The target was a GLPGLI family protein from Bacteroidota.

Target sequence: MKNVCVALLILASTIIGNSQSLQRDNLLGIHVMDIQLNPGITLEDFSAFFVSKVIPEYEKYWIGLKGHLVKSVRGEYKDKLAVMWVFATEPTRDYYFNPDGTMNEREVIALKKVEKIEDELKTKFGSYSVEYKDDWVVK

Starting nanobody, numbered sequentially along the chain: QVQLVESGGGLVQAGDSLRLSCAASGRTDSIYYMGWFRQAPGKERERVASIILVVNSTDYADSVKGRFTISRDNAKRTLYLQMNTLKPEDTAVYYCAAQDRRIKLYWGQGTQVTVSS

This is the structural model for those sequences.
Amino acid sequence: MKNVCVALLILASTIIGNSQSLQRDNLLGIHVMDIQLNPGITLEDFSAFFVSKVIPEYEKYWIGLKGHLVKSVRGEYKDKLAVMWVFATEPTRDYYFNPDGTMNEREVIALKKVEKIEDELKTKFGSYSVEYKDDWVVK
Amino acid sequence: QVQLVESGGGLVQAGDSLRLSCAASGRTDSIYYMGWFRQAPGKERERVASIILVVNSTDYADSVKGRFTISRDNAKRTLYLQMNTLKPEDTAVYYCAAQDRRIKLYWGQGTQVTVSS
């Protein structure tokens, strides 16, 4: 018997990774950061590591997630950094949570994958916290 | 085993502020999620605000956005809820919750917040 099992891999991450623009139904969150730099570390050093190492690690382990480090150039938050997290859809984000808002097993597995890079960020560059944000769905 | 102890509740007037605290003790190094939940008389417990500690990601119920702020003191393993512009509808027992790496959920005993008009 000749069964040719052709694994046709349509990688959703590849399709998403090639998009340069926001798509209808994307879920956006903007988290303004309060950063406490380690001695001798510049905000540029922190930012470079966050963009090159931290964000890609998150994108690897949350399906349909993209991250962007942004800087406010005018207004109340001028010169502050924020992370804009973009999930492909609201259900894509909700895949990681129980109906009561607590984490499910998928979220916990993903968090374990980024624990090391977050520890490295803190040890080498600095710690951060975020200010309140809204979630937005692209119409 | 994780123990959670809330404090800071009380009786206040509409428009006032309160700050709730939740002290975590025991095996806290594996906690990934902390949150504030509340239960008003005759209603189900609902999430108010939460934070995922590894990634410092916060989330809020619509009814409290812009008025309440969740935060954490990393050194003291203490969770806070700053509650501004309180309304009678915010009257409830407020519970601290934590969830560890194994998704085990821990609850505090609760603190009463009463907002009179």
């Amino acid at each position: 018997m000749k069964n040719v099992c052709v694994a046709l891999l349509i990688l959703a991450s590849t399709i998403i990774g090639n998009s340069q623009s926001l798509q209808r139904d994307n879920l956006l969150g903007i988290h303004v950061m309060d950063i406490q730099l380690n001695p001798g570390i510049t905000l540029e050093d922190f930012s470079a590591f966050f963009v090159s190492k931290v964000i890609p690690e998150y994108e690897k382990y949350w399906i349909g997630l993209k991250g962007h480090l942004v800087k406010s150039v005018r207004g109340e938050y001028k010169d502050k950094l924020a992370v804009m997290w973009v999930f492909a859809t609201e259900p894509t984000r909700d895949y990681y949570f129980n109906p009561d808002g607590t984490m499910n097993e998928r979220e916990v597995i993903a968090l374990k994958k980024v624990e090391k890079i977050e520890d490295e960020l803190k040890t080498k560059f600095g710690s951060y916290s975020v200010e309140y944000k809204d979630d937005w769905v692209v119409k | 085993q994780v123990q959670l102890v809330e404090s800071g509740g009380g009786l206040v007037q509409a428009g006032d502020s309160l700050r709730l605290s939740c002290a975590a003790s025991g095996r806290t190094d594996s906690i990934y999620y902390m949150g504030w939940f509340r239960q008003a008389p005759g209603k189900e417990r609902e999430r108010v605000a939460s934070i995922i500690l590894v990634v410092n990601s916060t989330d809020y119920a619509d009814s409290v956005k812009g008025r309440f702020t969740i935060s954490r003191d990393n050194a003291k393993r203490t969770l806070y809820l700053q509650m501004n512009t309180l309304k009678p509808e915010d009257t409830a027992v407020y519970y601290c919750a934590a969830q560890d790496r194994r998704i085990k959920l821990y609850w505090g005993q609760g603190t009463q917040v009463t907002v009179s008009s």

All structures and effects on binding described here were predicted by computation, and none was measured.

## Mutant 1: V55→I

The edit V55→I, in the binder's CDR2, left the ranking about level with the starting design. Valine lay against target Y58, and isoleucine, one carbon larger, kept that contact while also reaching target L111. The added hydrophobic contact brought no clear benefit, so the starting design remained the template, the best design so far and the basis for the next mutant.

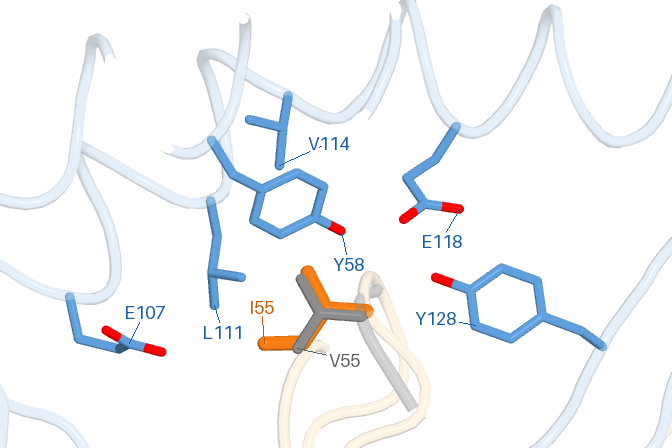
Binder edit V55→I, with the old side chain in gray, the new one in orange and target residues, including Y58, L111 and Y128, in blue. The close-ups each come from a single predicted structure, whose polar contacts are dashed; the discussion ignores those that don't recur across predictions.

## Mutant 2: V54→L

With V54→L at the neighboring CDR2 position, the design ranked higher. Valine had touched L111 on a target helix, whereas leucine lay against E118, two turns farther along. Leucine branches farther from the backbone than valine does, and its longer reach probably suited this surface, where even a glutamate offers methylene groups for packing. This mutant became the template.

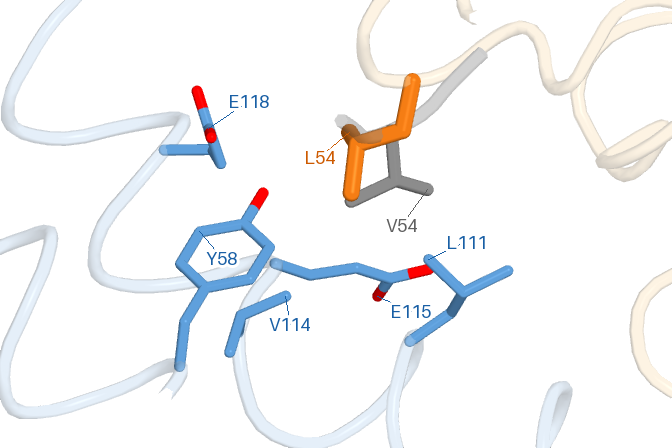
Binder edit V54→L beside target L111, V114, E115 and E118.

## Mutant 3: Y32→D and I103→K

Combining Y32→D in CDR1 with I103→K in CDR3 gave a mutant that ranked far lower. In the template, binder Y32 spread across target M103, V108, L111, K112 and E115 and formed a hydrogen bond to E115, while binder I103 rested on target E105 and V108.

The mutant could not be placed reliably on the target, so its contacts were unknown. Replacing a broad aromatic ring with a short acid near target E115 was a plausible cause, but the lysine could also have contributed. Neither edit was kept.

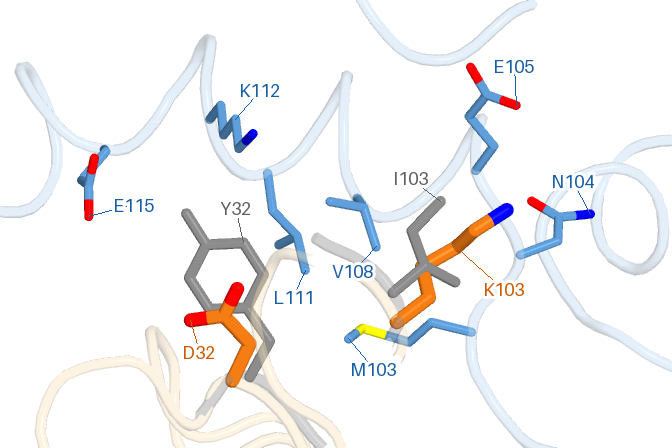
Binder edits Y32→D and I103→K, shown with target M103, E105, V108, L111, K112 and E115.

## Mutant 4: Y32→H and V55→Y

The pair Y32→H in CDR1 and V55→Y in CDR2 also ranked far below the template. No dependable binding arrangement emerged. Histidine is aromatic, but it is shorter than tyrosine and might not have covered the target helix or reached E115. At binder position 55, where the template's valine now touched target Y128, a tyrosine might have been too bulky. The two effects could not be separated, and both edits were dropped.

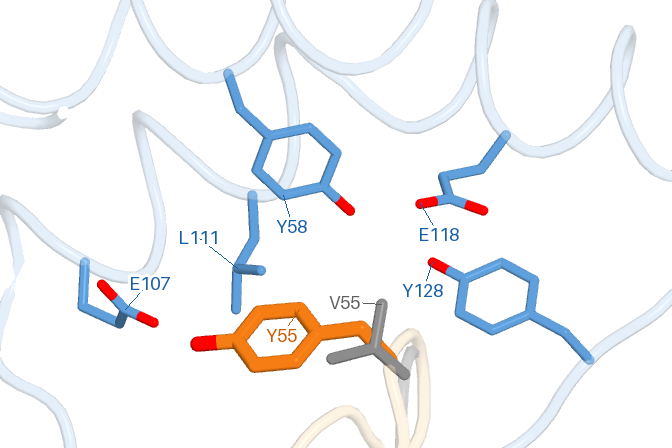
Binder edit V55→Y, with the mutant laid onto the template's pose, near target Y58, L111, E118 and Y128.

## Mutant 5: Y32→F and L54→Y

When Y32→F in CDR1 was joined by L54→Y in CDR2, the design ranked much lower. Its position on the target was again uncertain. Phenylalanine lacks the hydroxyl that tyrosine can offer to target E115, and the second edit put a large ring where leucine had met target E118.

The template was retained. All three replacements of binder Y32 had accompanied steep falls, which suggested that the tyrosine mattered, although each had come with a second edit.

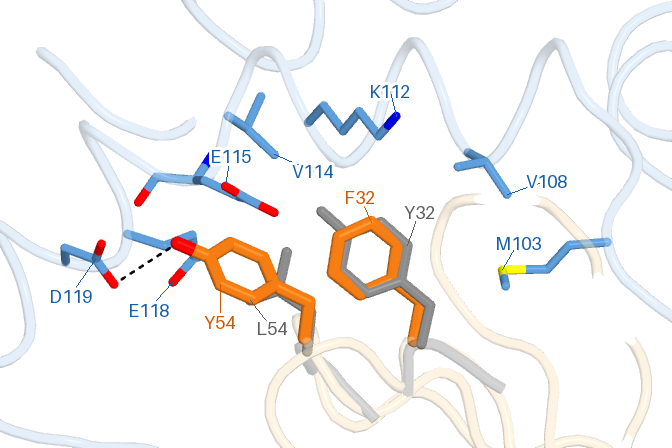
Binder edits Y32→F and L54→Y among target V108, K112, V114, E115 and E118.

## Mutant 6: V55→K and D59→L

Two CDR2 edits, V55→K and D59→L, together ranked lower than the template. Binder position 55 exchanged its contact with target Y128 for one with target Y58. Binder D59 had formed a salt bridge with target R93, and the uncharged leucine lay against target Y132 instead. Either the lost ion pair or the placement of a charge beside aromatic residues could have explained the decline. The template did not change.

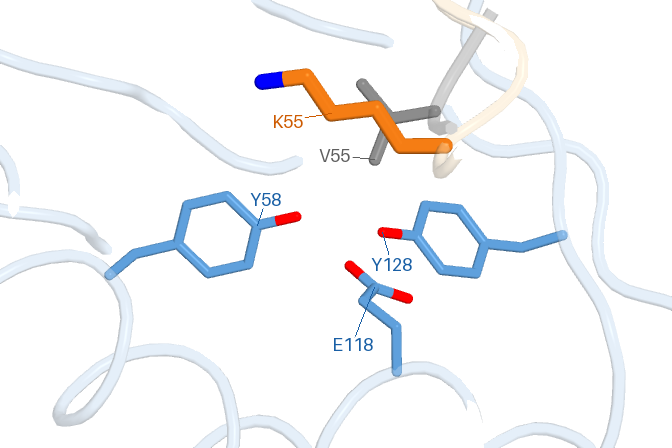
Binder edit V55→K near target Y58, E118 and Y128.

## Mutant 7: I103→A

The single CDR3 edit I103→A ranked far higher. Isoleucine had touched target E105 and V108, and alanine retained only the contact with E105. The gains appeared elsewhere. Binder T58 formed backbone-to-backbone hydrogen bonds with V130 and Y132 on a target strand, and binder V55 gained a contact with target E118, although binder Y33 lost its hydrogen bond to the backbone of target G101.

The smaller side chain probably let the nanobody settle so that CDR2 could pair with the strand. Removing atoms at one site can thus improve the predicted fit at another. This mutant became the template.

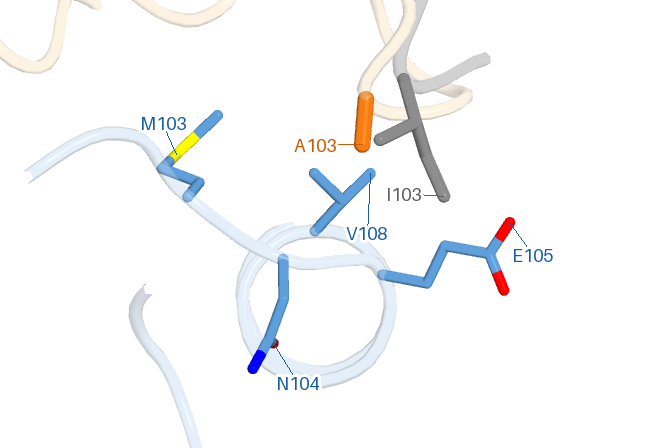
Binder edit I103→A beside target M103, N104, E105 and V108.

## Mutant 8: L54→I

Making the edit L54→I in CDR2 lowered the ranking. In the new template, leucine spanned target L111, E115 and E118, but isoleucine reached only the first two. Binder Y32 also lost contact with target M103, as did binder V55 with target Y128. Because leucine and isoleucine are isomers, the difference pointed to shape, with branching next to the backbone apparently fitting this helix less well. Leucine was kept.

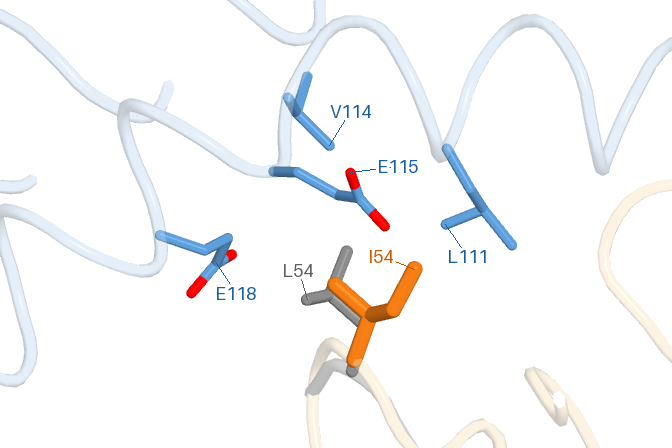
Binder edit L54→I alongside target L111, V114, E115 and E118.

## Mutant 9: L54→V and A103→V

A mutant carrying L54→V in CDR2 and A103→V in CDR3 ranked far lower. Of leucine's three target partners, binder V54 kept only L111, while binder V103 touched target N104 as well as E105. Binder V55 shifted from target E118 and Y128 to Y58, and binder F37 parted from target T102.

The edits reversed one earlier improvement and restored some of the bulk removed by the other, so both may have contributed. Neither was carried forward.

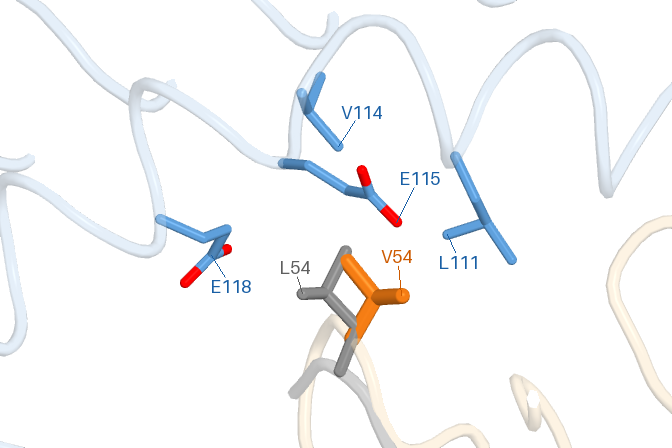
Binder edit L54→V with target L111, V114, E115 and E118.

## Mutant 10: V55→I and S57→G

Together, the CDR2 edits V55→I and S57→G ranked above the template. Valine had contacted target E118 and Y128, whereas isoleucine lay along the target strand at Y128 and V130. Serine had only grazed target H31 and V130, and glycine kept a marginal contact with V130.

Isoleucine may have improved hydrophobic packing, or glycine may have given the backbone room and flexibility beside the strand. This comparison could not assign the credit, and both edits passed into the new template.

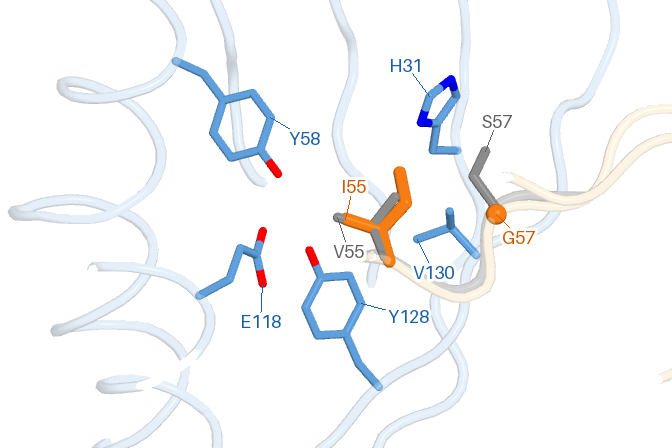
Binder edits V55→I and S57→G near target H31, E118, Y128 and V130.

## Mutant 11: G57→N

The CDR2 edit G57→N moved the design lower in the ranking. Asparagine pressed against target V130, which glycine had scarcely reached, and binder I55 gained a contact with target E118, but binder L54 lost its contact with target L111. A side chain of this size may have nudged the loop away from its preferred position. Glycine stayed in the template.

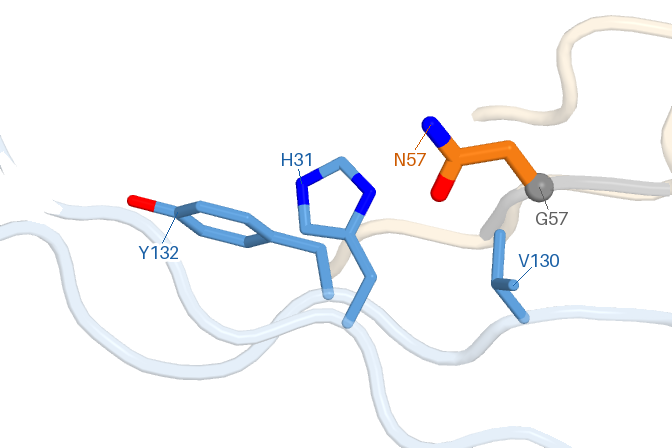
Binder edit G57→N beside target H31, V130 and Y132.

## Mutant 12: T58→S and R101→D

Pairing T58→S in CDR2 with R101→D in CDR3 produced a higher-ranking design. Serine preserved the backbone pairing with target V130 and Y132, but lost the additional hydrogen bond that threonine had made to the V130 backbone. Aspartate retained both the packing and the backbone hydrogen bond with target K112, while giving up arginine's salt bridge to target E115. Elsewhere, binder A103 gained a contact with target N104, and binder Y32 lost one with target V108.

These contacts did not readily explain the improvement. An acid near target K112 might have been favorable, but no salt bridge appeared there, and neither edit was tested alone. The double mutant became the template.

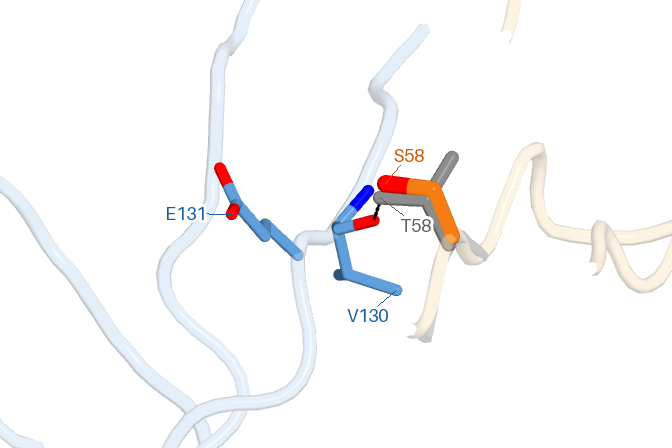
Binder edit T58→S next to target V130 and E131.

## Mutant 13: I55→S

With I55→S in CDR2, the mutant ranked lower. Serine still touched target Y128 but no longer reached V130. New contacts of binder Y32 with target M103 and binder L54 with target V114 did not make up the difference. A small polar group was probably a poor partner for this largely nonpolar patch, and isoleucine was retained.

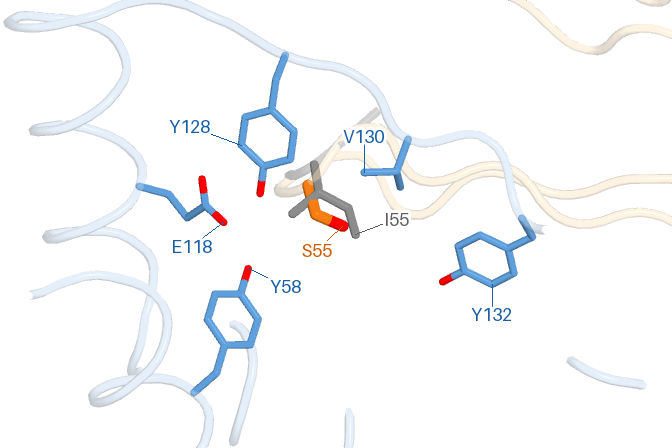
Binder edit I55→S among target Y58, Y128, V130 and Y132.

## Mutant 14: I55→L

At the same position, I55→L made no appreciable difference to the ranking. Leucine kept the contact with target Y128, lost V130 and added target Y58 and Y132. Unlike binder position 54, this site appeared to accept either isomer, perhaps because several neighboring groups offered alternative hydrophobic surfaces. The template kept I55.

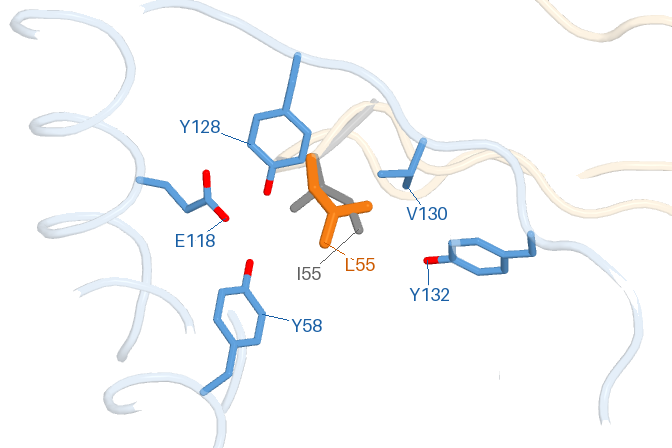
Binder edit I55→L, shown with target Y58, Y128, V130 and Y132.

## Mutant 15: Y33→F and I55→V

The combination of Y33→F in CDR1 and I55→V in CDR2 ranked on a par with the template. Phenylalanine lay against target T102 and M103 just as tyrosine had, and valine held on to target Y128 but not V130. Unless the edits offset each other, the hydroxyl of binder Y33 was dispensable. The result also suggested that serine at binder position 55 had suffered from its polarity or small size, since valine lost the same contact without evident cost. The template was left as it was.

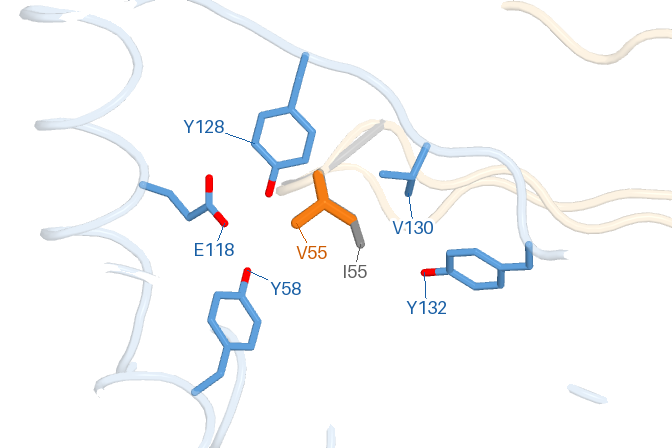
Binder edit I55→V near target Y58, Y128, V130 and Y132.

## The resulting design

The best design overall was mutant 12, which ranked far higher than the starting nanobody and had a confidently predicted interface. It carried V54→L, V55→I, S57→G, T58→S, R101→D and I103→A.

Final sequence: QVQLVESGGGLVQAGDSLRLSCAASGRTDSIYYMGWFRQAPGKERERVASIILLINGSDYADSVKGRFTISRDNAKRTLYLQMNTLKPEDTAVYYCAAQDDRAKLYWGQGTQVTVSS

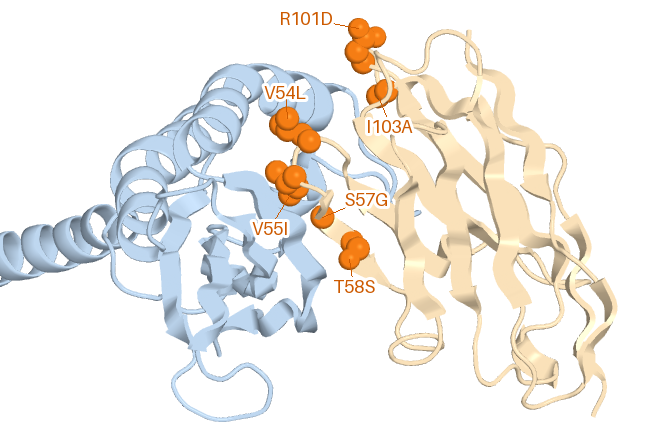
The whole final complex, with the target in pale blue, the binder in pale orange and the side chains that differ from the start as orange spheres.

## What the target wanted from a binder

The predictions favored a binder that engaged a helix, a strand and a loop of the target together. On the helix, binder Y32 covered target L111, K112 and E115 and hydrogen-bonded to E115, while binder L54 extended from target L111 to E118. Along the strand, binder N56 and S58 paired through their backbones with target V130, and S58 also with Y132. Beside them, the predictions favored an aliphatic side chain at binder position 55, with isoleucine, leucine and probably valine all acceptable, and glycine over asparagine at 57.

On the loop, binder Q99 and an aromatic ring at position 33 lay against target T102 and M103, and nearby a small alanine at binder position 103 was strongly preferred to isoleucine. Framework K65 of the binder added a salt bridge to target D134, although its value went untested.

The changes to avoid, according to the predictions, were β-branched residues at binder position 54, serine at 55, asparagine at 57 and bulk at 103. Replacing Y32, or introducing tyrosine at 54 or 55, lysine at 55 or leucine at 59, also looked risky, though that evidence came only from double mutants.